Biochemist: How does a nanobody grip a surface where greasy helical side chains lie beside polar groups and a strand's backbone? Our target is a tetratricopeptide repeat protein from Gammaproteobacteria.

Target: MLPEPKLEWTPLSSWVTGSFFNLHFDNGDFETAKDWAQKTLDGRESDIDTGPLINLGMVYFELEDYSQAYKYFDDAYSFGKARAFQERPKKYLKFYLEKKS

Starting nanobody: EVQLVESGGGVVQPGGSLRLSCAASGFTFKIEYMYWYRQAAGIERELIASIARGGSTTYVDSVKGRFTISRDNSENTMYLQMNSLRAEDTGLYYCAALTYNRRTKEYWLYWGQGTLVTVSS

Predicted complex (target, then binder):
């Protein structure tokens, strides 16, 4: 336990790290976006929270690492099916479904 | 001991400008990033701009070309220059600072109290 006060601090929550991801991803800084997506995944409370998995898939897709993109999209799909891709650009679900077989 | 204090908010007409400041004090770890968030009534707080310790800046599309984030490390102060303001820019603007404690391997995000910006005719 830290002896100093932690005023208005919490461990980084998924909504905070999600906003960092979105900012960098939307600006094309995919290496920074990847780092934030990984931190979010590592800190998530439940394996069925598919948001960090989709974020990693998206960033790997944009980095042209399609095997990693598929892997993360497949993990997300196993928990949430097509709904895991809700409100994301449609190209990612299209890519996943075409590769799936 | 750690403080982030925003100032510069106010009431302005559409098309007007405001300059927000965020003064940081009491930090013992380097501030890796500073951020501006904003929150309109009934809406989630949204990240709008980021500046890294090295000076690299990043913006959401809705403010690009209108807002400029800057940082004066000698005064430990961050700024947001807001030009061409619109009604949808109305909200409470928060400064945030991200630090990394190498001893505990934890990121700490500190928040200011907010400064109100109202854009209305």
């Amino acid at each position: 336990m830290l002896p100093e006060p932690k005023l208005e601090w919490t461990p980084l929550s998924s909504w905070v790290t999600g906003s960092f991801f979105n900012l960098h991803f939307d600006n094309g800084d995919f290496e920074t976006a990847k780092d934030w997506a990984q931190k979010t995944l590592d800190g998530r409370e439940s394996d069925i929270d598919t948001g960090p998995l989709i974020n990693l898939g998206m960033v790997y897709f944009e980095l042209e690492d399609y095997s990693q993109a598929y892997k993360y999209f497949d993990d997300a799909y196993s928990f949430g099916k097509a709904r895991a891709f809700q409100e994301r650009p449609k190209k990612y679900l299209k890519f996943y479904l075409e590769k799936k077989s | 001991e750690v403080q982030l204090v925003e100032s510069g908010g106010g009431v302005v007409q559409p098309g007007g400008s405001l300059r927000l400041s965020c003064a940081a004090s009491g930090f013992t770890f380097k501030i890796e990033y500073m951020y501006w968030y904003r929150q309109a009534a009934g809406i989630e707080r949204e990240l709008i701009a980021s500046i890294a310790r090295g000076g690299s800046t990043t913006y959401v599309d809705s403010v690009k070309g209108r807002f400029t984030i800057s940082r004066d490390n000698s005064e430990n102060t961050m700024y947001l220059q807001m030009n061409s303001l619109r009604a949808e820019d109305t909200g409470l603007y928060y400064c945030a600072a991200l630090t990394y404690n190498r001893r505990t391997k934890e990121y700490w995000l500190y928040w200011g109290q907010g400064t109100l910006v109202t854009v209305s005719s």

Structural biologist: Initially, binder Tyr35, Tyr37 and Leu47 cover a helical patch including target Trp15, Phe20 and Leu23, while CDR3 reaches target Trp9 and Leu12. Numbering is sequential along each chain. All structures and binding outcomes here are computed estimates, with nothing measured.

Biochemist: Take Y33N with Y107E. Binder Tyr33 grazes target His24 and Thr32; binder Tyr107 rests against target Leu12 and Lys39. True or false: these changes weaken binding.

Structural biologist: False, predicted binding strengthens, making this the baseline. Binder Asn33 brushes target Trp36, while binder Glu107 still touches target Leu12 and forms a salt bridge with Lys39. Charge pairing may help, but neither change is isolated.

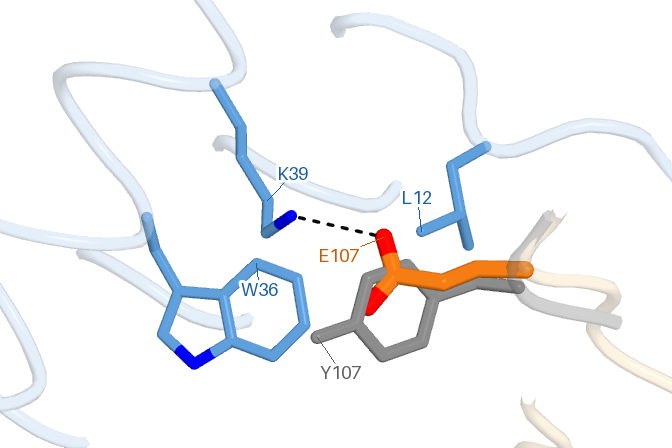
Y107E, with the old side chain gray, the new orange, and target Leu12, Trp36 and Lys39 blue. Only one of the repeated predictions is pictured each time, with dashes for its possible hydrogen bonds; the description keeps to bonds found in a majority of the models.

Biochemist: Should I prioritize T58S, E107S, L109Y and Y110G together? Binder Thr58 contacts target Leu23, His24 and Asn27; binder Tyr110 meets target Leu7 and Trp9. Binder Leu109 touches target Val16 and Phe20 and hydrogen-bonds to Thr10, backbone to backbone.

Structural biologist: No, predicted binding falls sharply. No reliable pose emerges, though losing the salt bridge and the ring at binder position 110 could contribute.

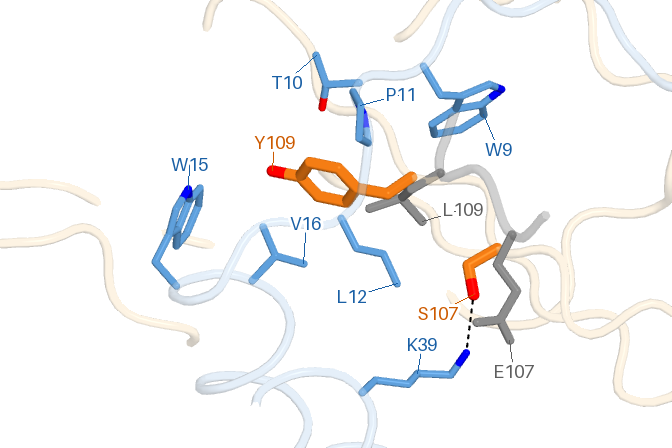
L109Y and E107S, with target residues including Thr10, Val16 and Lys39.

Biochemist: Label F29D, A52F, T58V and E107Y: beneficial, detrimental or neutral? Binder Phe29 and Ala52 lack steady target contacts, unlike its Thr58 and Glu107.

Structural biologist: Strongly detrimental in the prediction, with uncertain placement. Putting charge where an aromatic ring may support CDR1 is one possible cause.

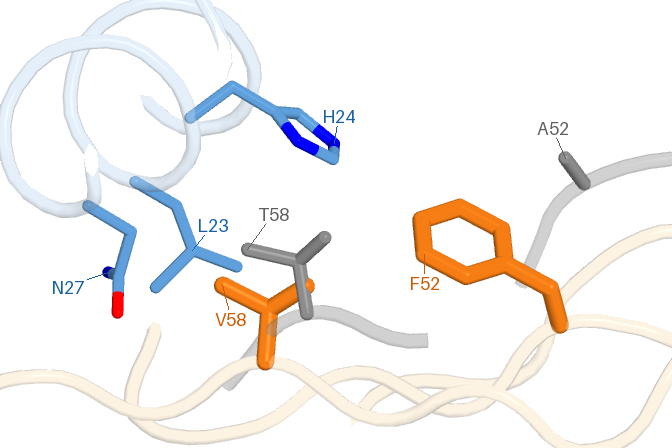
T58V and A52F, with target Leu23, His24 and Asn27.

Biochemist: Assess whether E107M with L109T damages binding. The old residues engage target Lys39 and Phe20, respectively.

Structural biologist: It does; modelled binding suffers badly, and the geometry is unresolved. Methionine cannot form the salt bridge, and threonine offers less hydrophobic surface, so either could matter.

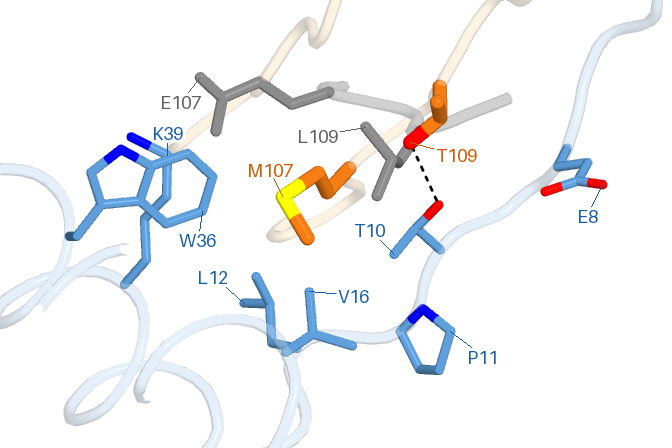
E107M and L109T, with target residues including Leu12, Val16 and Lys39.

Biochemist: Binder Tyr59 hydrogen-bonds through its backbone to target Asn27. True or false: Y59F with L109T weakens binding.

Structural biologist: True, predicted binding is far weaker, without a dependable pose. Phenylalanine retains the backbone groups, so suspicion falls on L109T, though it never appears alone.

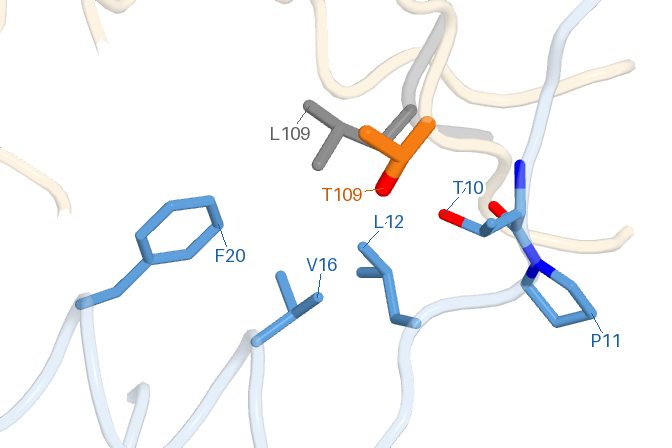
L109T laid onto the earlier design's pose, with target residues including Thr10, Val16 and Phe20.

Biochemist: Is T58L, E107D, L109W and Y110L a combination to prioritize? The old residues touch target Leu23, Lys39, Phe20 and Trp9, respectively.

Structural biologist: No, expected binding drops steeply. The arrangement is unclear, but tryptophan may crowd the interface, and aspartate has less reach than glutamate.

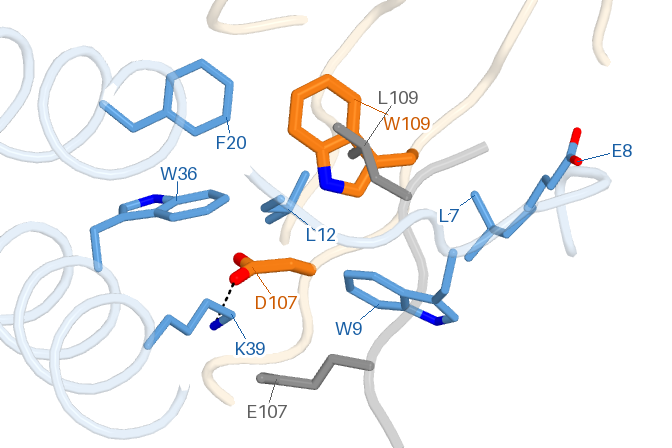
L109W and E107D, with target residues including Leu12, Phe20 and Lys39.

Biochemist: Which label fits S50K with L109N? Binder Ser50 skims target Leu23 and His24, while binder Leu109 lies against target Val16 and Phe20.

Structural biologist: Detrimental, by a large computed margin. With no trustworthy pose, contacts cannot explain it; a long, charged lysine might fit poorly in serine's space.

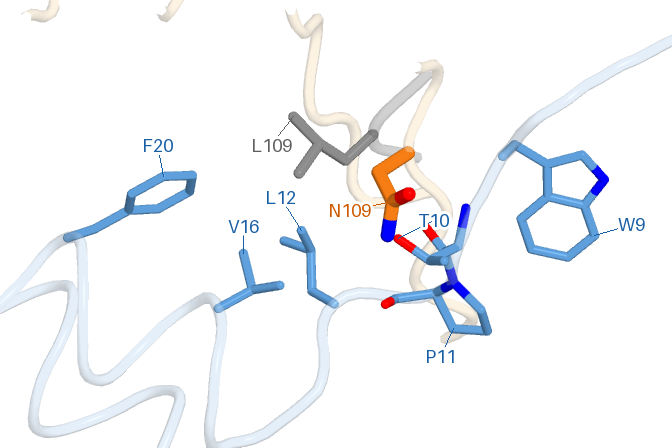
L109N laid onto the earlier design's pose, with target residues including Thr10, Val16 and Phe20.

Biochemist: Does E107Y with L109V damage binding? These replace the partners of target Lys39, Val16 and Phe20.

Structural biologist: It doesn't; predicted binding improves, and both changes enter the baseline. Binder Tyr107 contacts target Leu12 and Lys39, while binder Val109 keeps only the backbone bond. The pose shifts, bringing binder Tyr37 against target Trp15 and binder Trp108 against target Thr10. That resettling may outweigh the lost contacts.

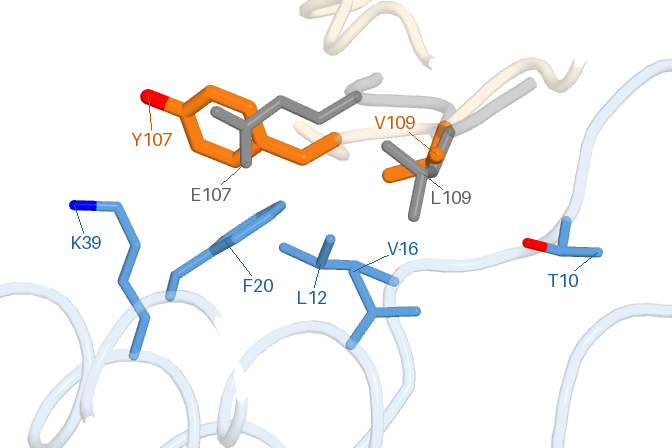
L109V and E107Y, with target residues including Thr10, Leu12 and Lys39.

Biochemist: True or false: W108I with V109N weakens binding. Binder Trp108 covers target Trp9, Thr10 and Pro11, beside binder Val109's backbone bond.

Structural biologist: True, it is predicted to be much weaker, with no credible placement. In this background, the broad tryptophan ring may be hard to spare.

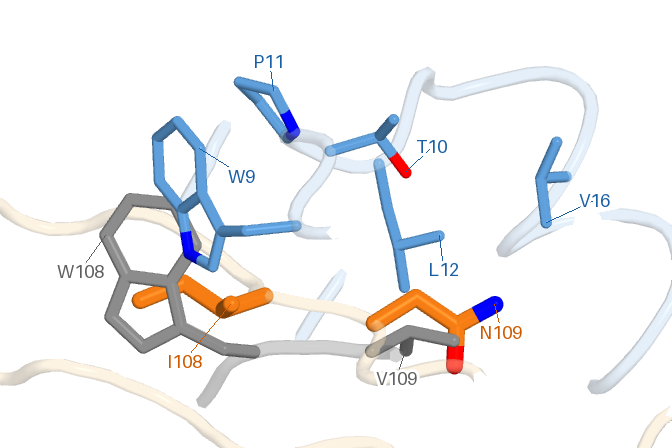
V109N and W108I, with target residues including Trp9, Thr10 and Pro11.

Biochemist: Should I prioritize R53I with V109L? Binder Arg53 has no lasting contact; binder Val109 bonds to target Thr10.

Structural biologist: No, computed binding falls. Binder Ile53 makes no steady contact either. Binder Leu109 regains target Val16 and Phe20 but loses the Thr10 bond, possibly a poor trade.

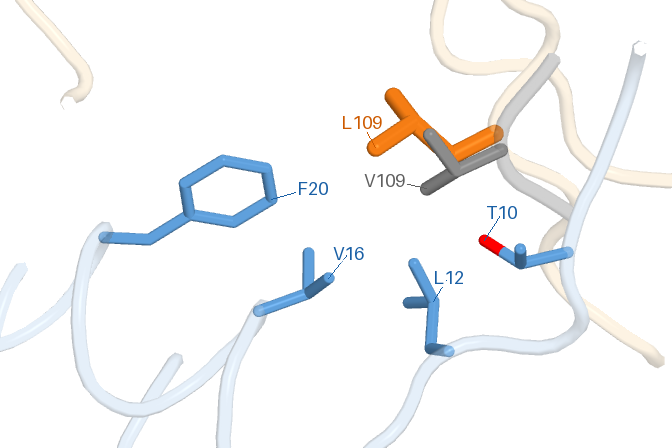
V109L, with target Thr10, Leu12, Val16 and Phe20.

Biochemist: Choose a label for Y35F, S50T, T58I and Y107L. Binder Tyr35 touches target Phe20, binder Ser50 and Thr58 lie by target Leu23, and binder Tyr107 meets target Leu12 and Lys39.

Structural biologist: Heavily detrimental, by prediction. No convincing pose forms, so the contacts cannot single out a cause.

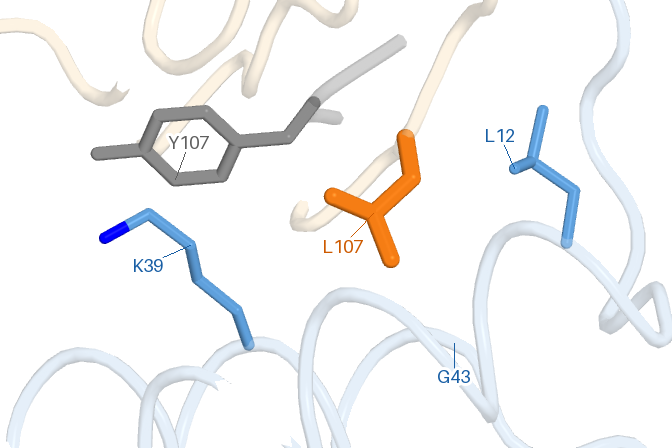
Y107L, with target Leu12, Lys39 and Gly43.

Biochemist: Assess whether N33Y, G54D, W108I and V109N damage binding. Binder Asn33 grazes target Trp36, binder Gly54 has no steady partner, and binder Trp108 and Val109 line the target strand.

Structural biologist: They don't; predicted binding improves greatly, giving a new baseline. Binder Tyr33 lies against target Phe20 and Trp36, binder Ile108 touches target Trp9, and binder Asn109 keeps the backbone bond. As the pose shifts, binder Ser50 reaches target Phe20, and binder Trp111 gains target Trp9 and a hydrogen bond to Thr10. Binder Tyr37 loses its bond to target Ser19.

W108I and V109N fare badly by themselves, so N33Y, G54D or both make the difference. Aromatic packing by binder Tyr33 seems likelier, since binder Asp54 has no steady contact.

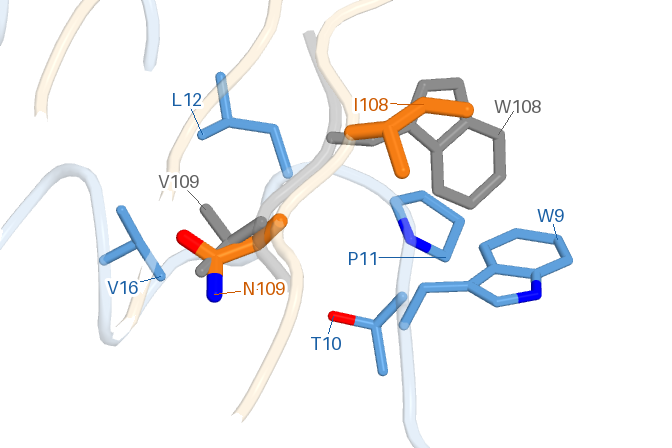
V109N and W108I, with target residues including Trp9, Thr10 and Val16.

Biochemist: True or false: T58V with N109L weakens binding. Binder Thr58 meets target Leu23, His24 and Asn27; binder Asn109 bonds to target Thr10.

Structural biologist: True, modelled binding is far weaker, and the pose is uncertain. Both changes remove polar groups that this arrangement may need.

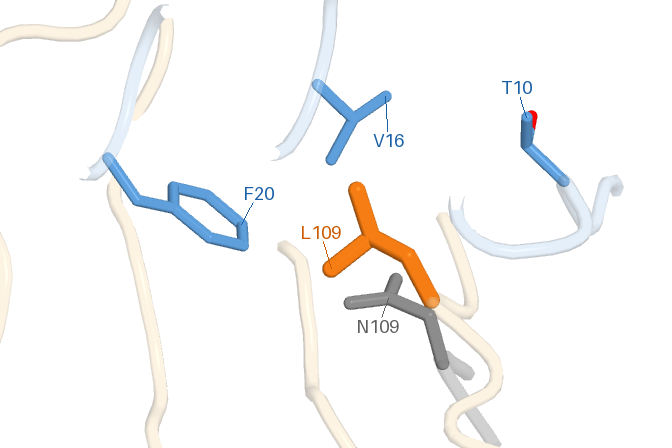
N109L, with target Thr10, Val16 and Phe20.

Biochemist: Would you prioritize Y35M, S50W, T58Q and Y59M? The first two positions contact target Phe20, the others target Asn27.

Structural biologist: No, expected binding plunges. In a different pose, binder Trp50 and Gln58 gather around target Trp15 and Ser19, and both methionines make only glancing contact. Tryptophan's bulk may force the move.

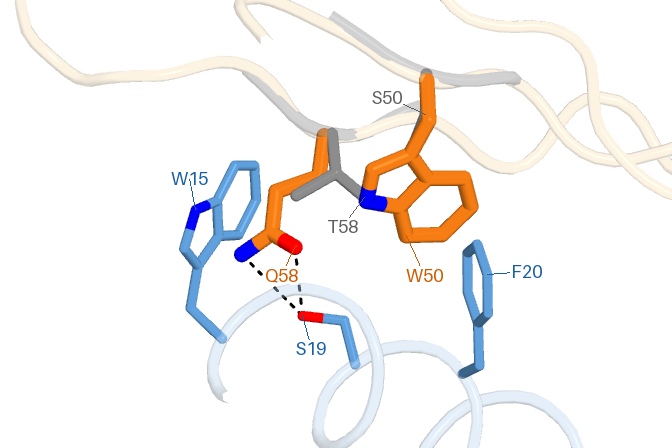
S50W and T58Q, with the old binder laid onto the new pose beside target Trp15, Ser19 and Phe20.

Biochemist: How would you label T58P with N109V, at the contacts with target Leu23, His24, Asn27 and Thr10?

Structural biologist: Strongly detrimental, as modelled. Binder Val109 keeps the backbone bond, but binder Pro58 loses target His24, and binder Tyr33 and Ser50 lose target Phe20. Proline may distort CDR2, though valine could also contribute.

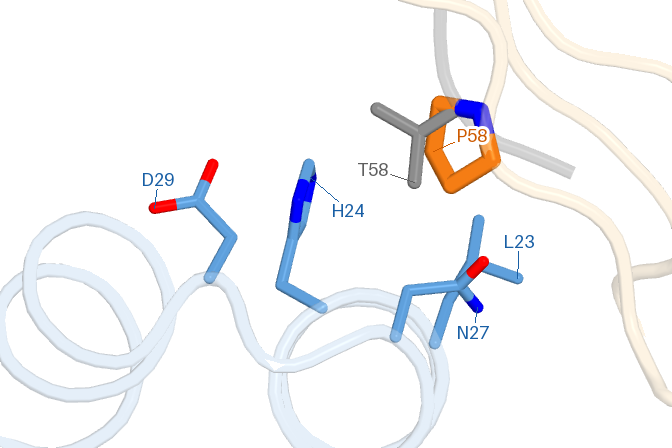
T58P, with target Leu23, His24, Asn27 and Asp29.

Biochemist: Does S50Y with Y110F damage binding? The old residues touch target Phe20 and Trp9, respectively.

Structural biologist: It does; predicted binding suffers greatly. Binder Phe110 keeps target Trp9, and binder Tyr50 adds packing and hydrogen bonds to target His24 and Trp36. However, the pose shifts, and binder Thr58, Tyr59 and Lys64 all release target Asn27. The larger ring probably pries that edge away.

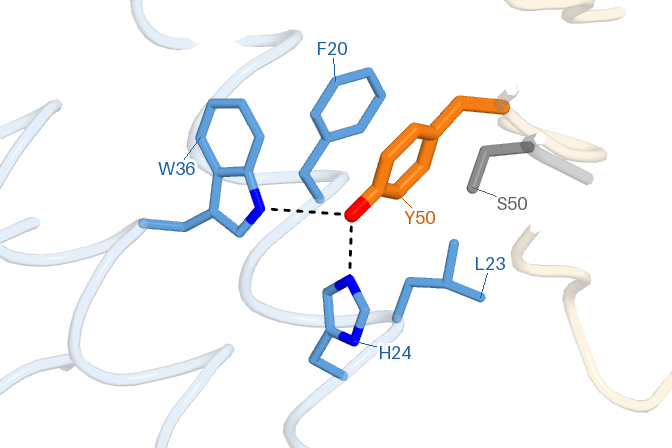
S50Y, with target Phe20, Leu23, His24 and Trp36.

Biochemist: Which variant ranks highest overall?

Structural biologist: The one made by N33Y, G54D, W108I and V109N. Its net changes from the start are G54D, W108I and L109N. It is predicted to bind far better than the start, with moderate confidence in the interface.

Final nanobody: EVQLVESGGGVVQPGGSLRLSCAASGFTFKIEYMYWYRQAAGIERELIASIARDGSTTYVDSVKGRFTISRDNSENTMYLQMNSLRAEDTGLYYCAALTYNRRTKEYINYWGQGTLVTVSS

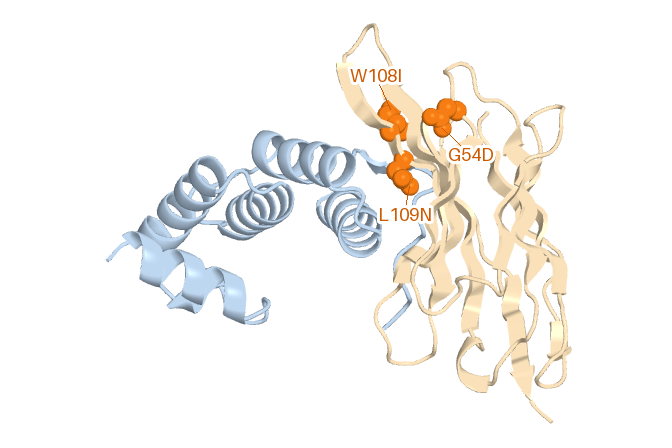
The final complex, with the target pale blue, the binder pale orange and side chains differing from the start as orange spheres.

Biochemist: What does this target want from a binder?

Structural biologist: The predictions favor binder aromatics: Tyr33 and Tyr35 against target Phe20, binder Tyr37 and Trp111 against target Trp15, and binder Tyr107 against target Leu12 and Lys39. Along the strand, they favor binder Ile108 and Tyr110 on target Trp9 and a backbone bond from binder Asn109 to target Thr10, although the best side chains at 108 and 109 depend on the surrounding sequence.

They also favor a small binder Ser50, with binder Thr58, Tyr59 and Lys64 holding target Asn27. Avoid bulk at 50 and be wary of replacing Thr58, remembering that these preferences come from combined changes.